Biochemist: What surface does this nanobody cover on its target, integration host factor subunit alpha?

Structural biologist: A largely hydrophobic patch formed by helices, a connecting loop and a neighbouring strand. All structures and binding effects here are computed, not measured.

Biochemist: The target sequence is: MGKSVIRADLAESIYQQIGLSRSESADIVATILEEVSLSLEKGETVKISSFGSFSVRSKSERIGRNPKTGQEVPITPRRVLSFRPSHILRDRLNDD

The starting binder is: QVQLVESGGGLVQAGGSLRLSCAASGSTSGINIMGWYRQAPGKQRDFLAVIISGRFTHYADSVKGRFTISRDNAKNTAYLQMNSLKVEDTAVYYCAAGRLGSDSDPYWGQGTQVTVSS

Modelled complex:
């Protein structure tokens, strides 16, 4: 049975690896996530070396058509987040 | 089976600068935490700076604004640029490297001496 990794697990790893206080380690995790979130909100690509990139794409408003009635209906625009893993990360997942 | 080798230490006058290097070799895949620490005689080892995923940095208050950590992922090398050095910065400087989420202890270098004279 698998366990999901949460923020607290990342902070604990920082505590164990770096030796900062647990509070300071949690702050580091929070700051990283906030920085990524803010950049994505602006529509900027976030590239993290040896890990991957996050990008935001807009889907335009367009007119669809009801296949039963033929009536045109609008499809509202929205933004979509995508993640593209780096080659290094893909190799880590698939190579031993 | 990761080896860390520090270099760039030495004698420098107060107010001066040094750049330390830490080259990682061996089984370096997945190393995403690199950091710098120092230990003065008779004192505990102090945290100075860390870089995570080659991008996110954090500094001890005592060195903020004077020290800058960076990493060259292609060379598996971390750097510590030390400016405005003070006599109090005299210590052995150690590099450490680790993997976020790993149960293994971090790897440590042998240290490089930095001596700041007045």
């Amino acid at each position: 049975m698998g366990k999901s990794v949460i923020r607290a697990d990342l902070a604990e790893s920082i505590y164990q690896q770096i030796g900062l206080s647990r509070s300071e380690s949690a702050d580091i995790v929070a700051t990283i996530l906030e920085e990524v979130s803010l950049s994505l909100e602006k529509g900027e690509t976030v590239k993290i070396s040896s890990f991957g990139s996050f990008s935001v794409r807009s889907k335009s408003e367009r007119i669809g058509r009801n296949p039963k009635t033929g009536q045109e209906v609008p499809i509202t625009p929205r933004r979509v987040l995508s993640f593209r893993p780096s080659h290094i990360l893909r190799d880590r997942l698939n190579d031993d | 089976q990761v080896q860390l080798v520090e270099s760039g230490g030495g004698l420098v006058q107060a107010g001066g600068s040094l750049r330390l290097s830490c080259a990682a070799s061996g089984s370096t895949s997945g190393i995403n935490i690199m950091g710098w620490y120092r230990q003065a005689p008779g004192k505990q080892r102090d945290f100075l700076a860390v870089i995570i995923s080659g991008r996110f940095t954090h500094y001890a208050d005592s060195v903020k604004g004077r020290f800058t950590i960076s990493r060259d992922n292609a060379k598996n090398t971390a750097y510590l640029q030390m400016n405005s050095l003070k006599v109090e910065d005299t210590a052995v400087y150690y590099c450490a490297a680790g993997r976020l989420g790993s149960d293994s202890d971090p790897y440590w270098g042998q240290g490089t001496q930095v001596t700041v004279s007045s």

Numbering is sequential along each chain, without an antibody scheme. Binder H58, in CDR2, hydrogen-bonds to target E24 and packs against E24 and I28. Does H58F make the binder stick better?

Structural biologist: Yes, predicted binding improves greatly, and this candidate becomes the parent sequence. F58 gives up E24 and lies against target I28, T31 and I32, while binder L100 gains target I14. A nonpolar ring probably suits this greasy helix face better than histidine.

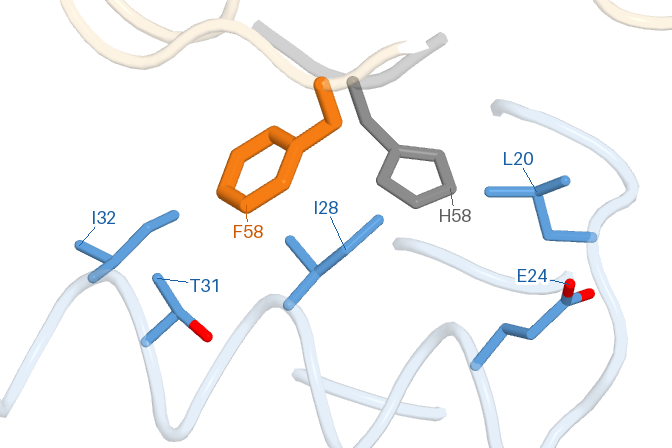
H58F near target E24, I28, T31 and I32, with the old side chain gray, the new orange and the target blue. Only one of the repeated predictions is pictured each time, with dashes for its possible hydrogen bonds; some don't hold up in repeat predictions, and the text doesn't count them.

Biochemist: In CDR2, I52 touches target I32, and F56 touches I32, V36 and I48. In CDR3, L100 meets target I14. Do I52V, F56W and L100I give better affinity?

Structural biologist: No, predicted affinity is poorer, so the parent sequence stays. Those contacts persist and W56 hydrogen-bonds to target E35, but binder F47 and V50 lose target I18. No single mutation can be blamed.

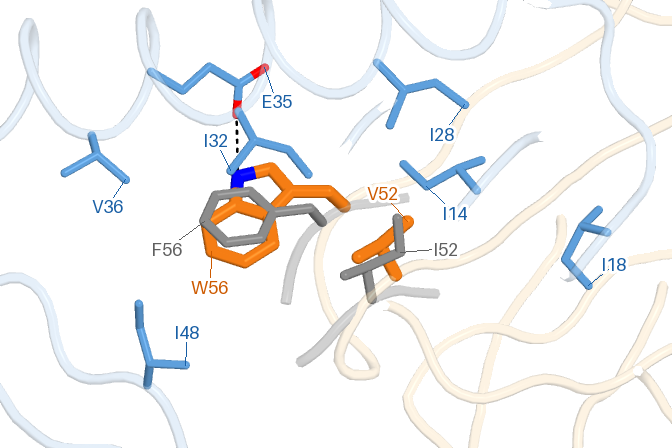
F56W and I52V beside target I32, E35, V36 and I48.

Biochemist: Does F56W alone, at that same I32, V36 and I48 patch, strengthen the hold?

Structural biologist: No, predicted binding stays roughly level, and the mutation is not kept. Tryptophan preserves the packing and bonds to target E35, perhaps gaining little because that bond competes with water.

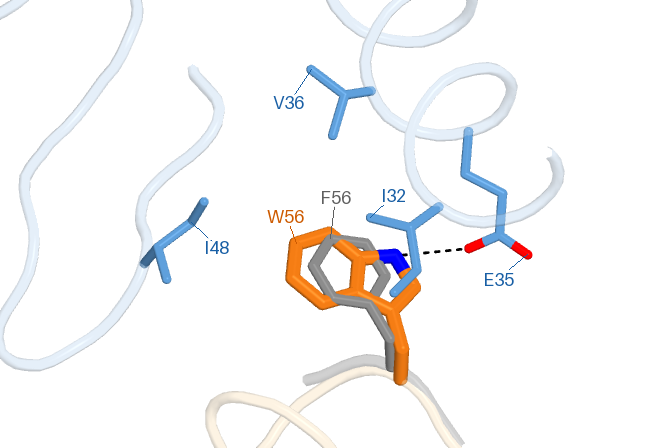
F56W with target I32, E35, V36 and I48.

Biochemist: Take F56W and L100I again, now with P106G, whose CDR3 proline grazes target Q16 and Q17. What happens to engagement?

Structural biologist: It is predicted to strengthen, and all three enter the parent sequence. W56 bonds to target E35, and I100 reaches L10 as well as I14. Binder I33 trades target Q17 for I14, A96 gains I18 as F47 and V50 lose it, and S102 bonds to Q17. Glycine may let CDR3 settle differently, though its effect is not isolated.

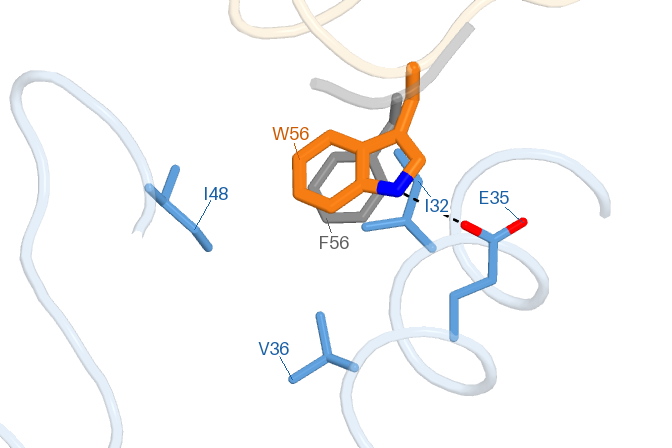
F56W against target I32, E35, V36 and I48.

Biochemist: G30 in CDR1 brushes target R92, and the backbone of G101 in CDR3 bonds to target S13. With G30D and G101Q, does binding drop?

Structural biologist: Yes, sharply in the prediction, so neither is kept. D30 finds no steady partner. Q101 keeps the bond and adds target V5 and L10, but binder I33 and I100 both lose target I14. The new side chain may displace the loop.

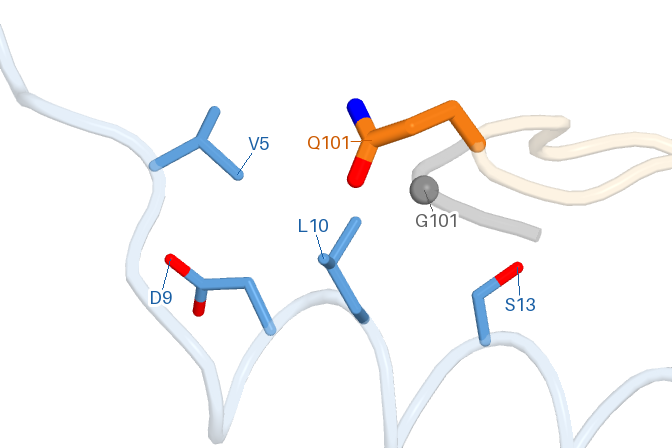
G101Q near target V5, D9, L10 and S13.

Biochemist: Binder F58 covers target I28, T31 and I32. Does F58V improve binding?

Structural biologist: No, predicted binding is much worse, and F58 stays. Valine reaches only I28, and is probably too short to span the helix face.

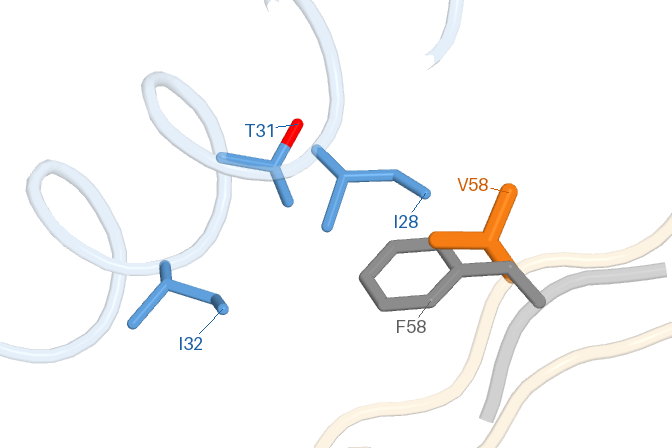
F58V beside target I28, T31 and I32.

Biochemist: Binder I100 rests on target L10 and I14, next to G101 with its bond to S13. Do I100V and G101N raise affinity?

Structural biologist: No, predicted affinity is far poorer, and both are dropped. No reliable pose emerges, so contacts cannot explain it. Reduced packing or loss of glycine's flexibility might contribute.

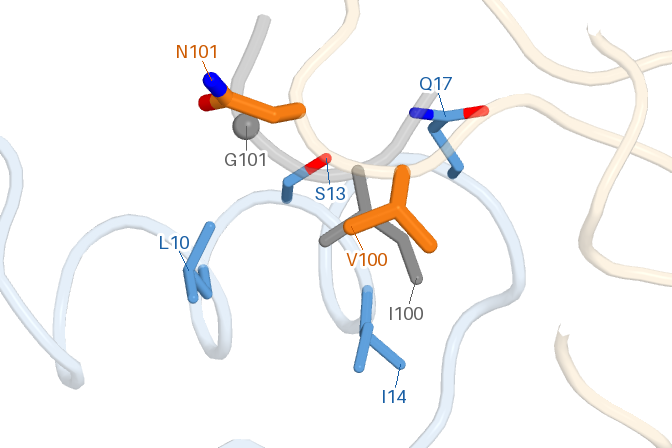
I100V and G101N with target L10, S13, I14 and Q17.

Biochemist: S53 in CDR2 only skims target I48. Does S53N, with I100F at the L10 and I14 contact, strengthen the hold?

Structural biologist: No, the modelled hold is far weaker, so the parent sequence stands. N53 bonds to the backbone of target S49 and F100 adds V29, yet binder I33 loses target I14. The ring may crowd its neighbours, although either mutation could be responsible.

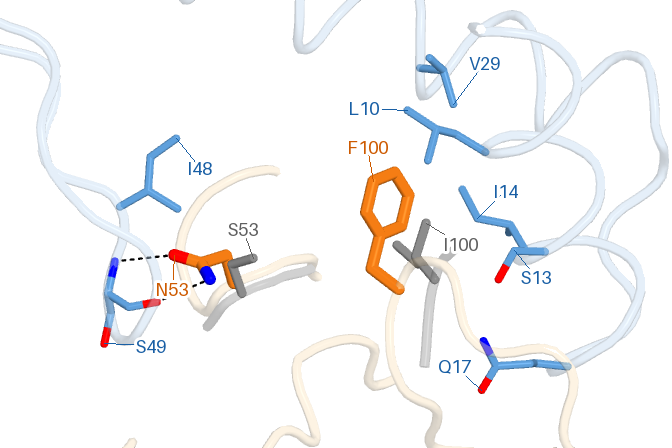
I100F and S53N with target L10, I14, V29, I48 and S49.

Biochemist: D103 in CDR3 has no steady target contact. What does D103S do to engagement?

Structural biologist: Probably nothing, by the prediction, and it is not adopted. Serine finds no partner either. Binder S102 loses its bond to target Q17, suggesting that this bond matters little.

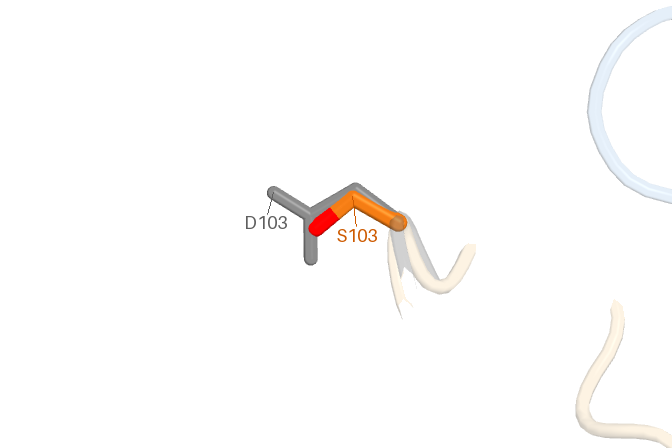
D103S, with no target residue close enough to draw.

Biochemist: V50 in CDR2 lightly touches target I18, L20 and I28, and the backbone of R99 in CDR3 bonds to Q17. Does binding fall with V50P and R99P?

Structural biologist: Yes, predicted binding falls steeply, and both are discarded. The pose is uncertain. Proline lacks an amide hydrogen and restricts the backbone, so it could disturb either site.

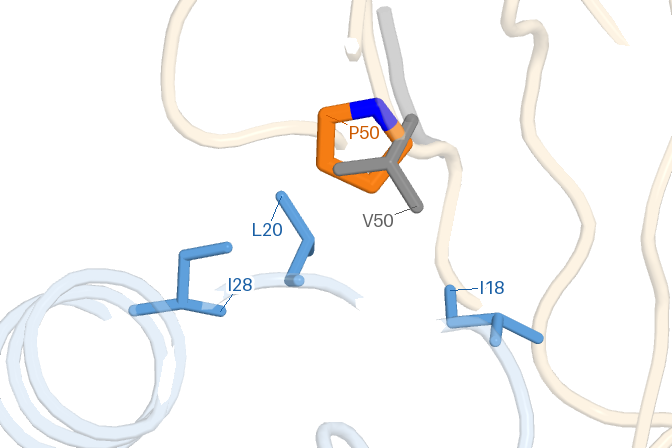
V50P laid onto the earlier design's pose, near target I18, L20 and I28.

Biochemist: In CDR3, A96 sits against target I18 and S104 grazes Q17. Do A96W and S104N help the binder stick?

Structural biologist: No, computed binding is far worse, and neither is retained. There is no dependable pose to inspect, but tryptophan may be too bulky for alanine's place.

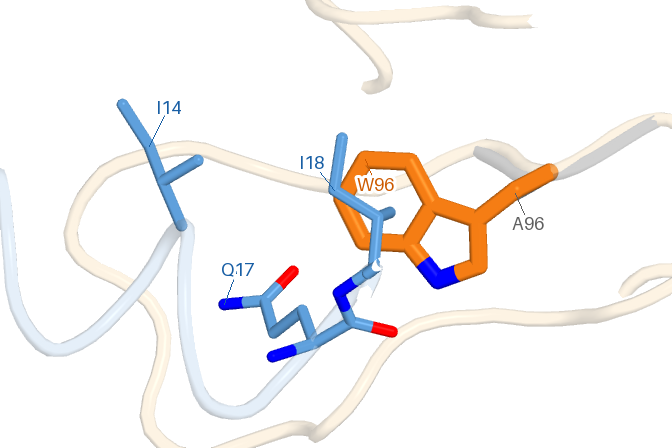
A96W laid onto the earlier design's pose, near target I14, Q17 and I18.

Biochemist: R55 in CDR2 bonds to the backbone of target K47, and I100 contacts L10 and I14. Is affinity better with R55E and I100S?

Structural biologist: No, expected affinity is much poorer, leaving the parent sequence unchanged. The model finds no convincing pose. Glutamate cannot replace arginine as a hydrogen-bond donor, and serine offers little hydrophobic surface, so either could hurt.

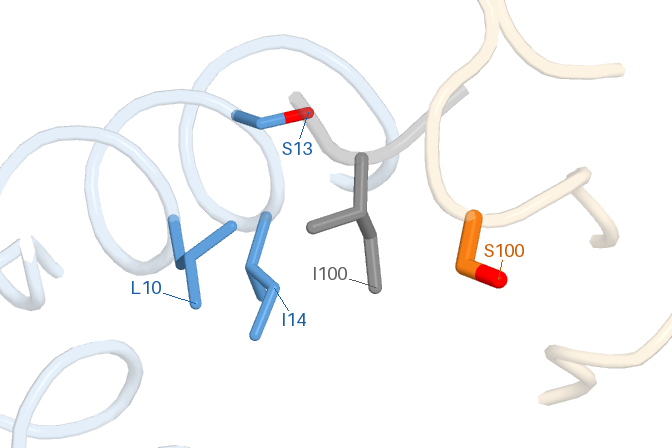
I100S beside target L10, S13 and I14.

Biochemist: D105 in CDR3 just reaches target Q17. Does D105Y tighten the grip?

Structural biologist: No, the predicted grip is far weaker, so D105 remains. Tyrosine packs against Q17, but the pose shifts. Despite new contacts elsewhere, binder I33, F58 and A96 lose target I14, I32 and I18, respectively. Accommodating the ring seems to cost more valuable packing.

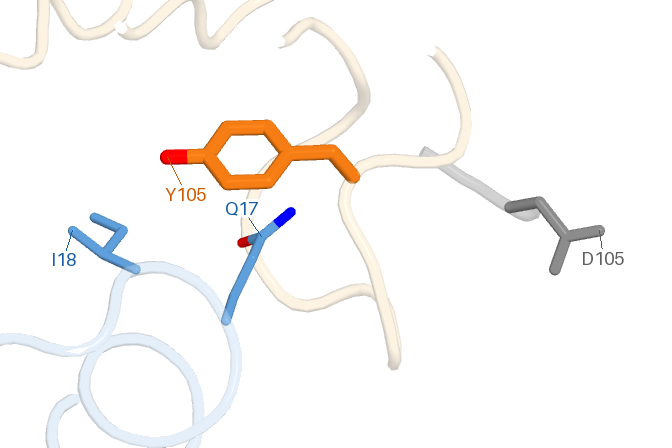
D105Y near target Q17 and I18, with the old binder laid onto the new pose.

Biochemist: Binder I52 contacts target I32. In CDR3, G98 brushes target Q17 and I18, and G106 brushes Q17. What follows from I52Y, G98N and G106H?

Structural biologist: Much weaker predicted engagement, and none is carried forward. With no trustworthy pose the cause is open, though each adds bulk close to the target.

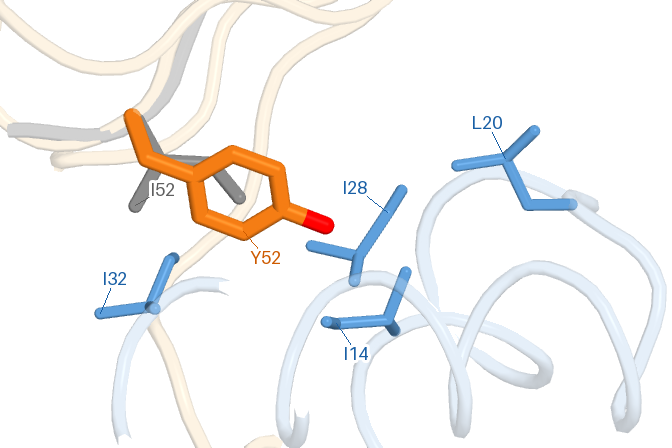
I52Y laid onto the earlier design's pose, near target I14, L20, I28 and I32.

Biochemist: Binder R55 bonds to target K47's backbone, W56 covers I32, V36 and I48 and bonds to E35, and G98 skims Q17 and I18. Does binding drop with R55V, W56Y and G98Y?

Structural biologist: Yes, heavily in the model, so the parent sequence holds. The pose is unresolved. Valine cannot make arginine's side-chain bond, and tyrosine may not fit glycine's space, but their effects cannot be separated.

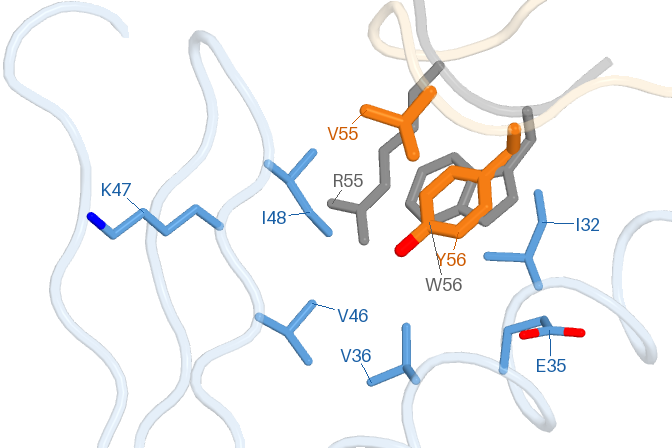
W56Y and R55V near target I32, E35, V36, K47 and I48.

Biochemist: In CDR2, I52 meets target I32, while G54 has no steady contact. Do I52V and G54D improve binding?

Structural biologist: Yes, predicted binding improves, and both join the parent sequence. V52 keeps I32, D54 just grazes target S49, and binder S102 loses a bond to target Q17. These contacts do not explain the gain. I52V also appeared in a poorer candidate, so its own value is uncertain.

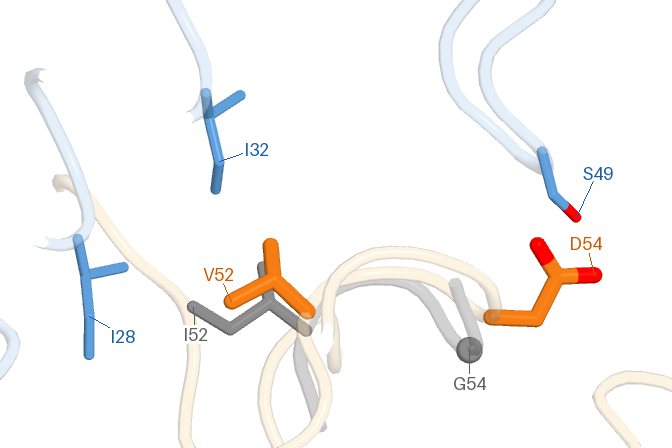
I52V and G54D with target I28, I32 and S49.

Biochemist: Binder A96 still rests against target I18. Does A96H give better affinity?

Structural biologist: No, predicted affinity is far poorer, and alanine stays. Histidine packs against target Q17 and bonds to its backbone. Binder Y37, F47 and V50 gain target I18, but W108 loses it, I33 loses I14 and V50 loses L20. The larger side chain probably forces a less favorable fit.

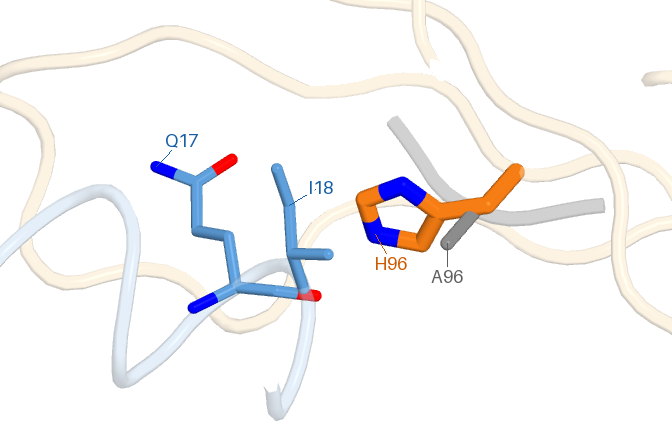
A96H beside target Q17 and I18.

Biochemist: Binder F58 lies on target I28, T31 and I32, and I100 on L10 and I14. Do the reversions F58H and I100L strengthen the hold?

Structural biologist: No, predicted binding weakens, and neither is kept. L100 retains both contacts, whereas H58 returns to target E24 and leaves the hydrophobic face. Binder I33 also loses target I14 and I18. Histidine is the likelier cause, since H58F helped on its own.

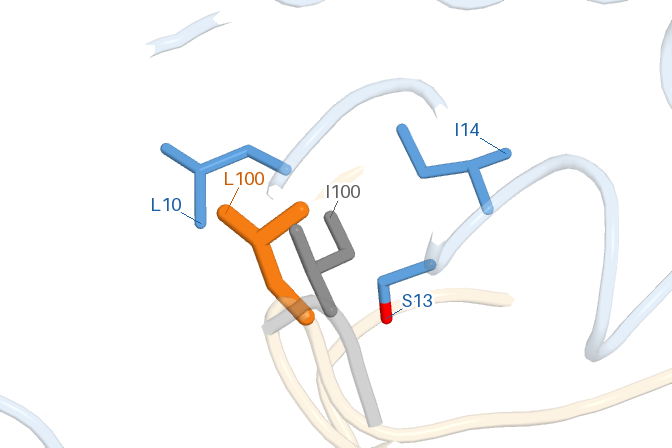
I100L near target L10, S13 and I14.

Biochemist: Which design is best overall, and what does this target want?

Structural biologist: The best carries I52V, G54D, F56W, H58F, L100I and P106G. It has a confident modelled interface and far better predicted binding than the start.

Its sequence is: QVQLVESGGGLVQAGGSLRLSCAASGSTSGINIMGWYRQAPGKQRDFLAVIVSDRWTFYADSVKGRFTISRDNAKNTAYLQMNSLKVEDTAVYYCAAGRIGSDSDGYWGQGTQVTVSS

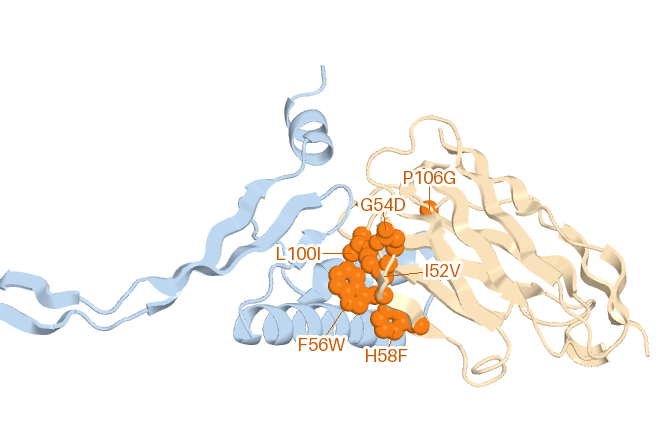
The final complex, target pale blue and binder pale orange, with side chains that differ from the start as orange spheres.

Structural biologist: The predictions favor hydrophobic coverage of the helices, most clearly by phenylalanine at binder 58 across target I28, T31 and I32. They accept phenylalanine or tryptophan at 56, against target I32, V36 and I48. The favored designs have aliphatic side chains at binder 52, on target I32, and at 100, on L10 and I14, with a small alanine at 96 beside I18. Binder I33, F47, V50 and W108 complete the packing around target I14, I18 and L20.

The best model also retains hydrogen bonds from binder Y37, R55 and N73 to target I18, K47 and S49, respectively, and from the CDR3 backbone to S13 and Q17. The predictions argue against histidine or valine at binder 58 and bulky residues at 96 or 105. More tentatively, since those mutations came in combinations, they disfavor replacing binder R55, G98 or G101, or introducing prolines at 50 and 99. An added contact tends not to pay when it displaces existing hydrophobic packing.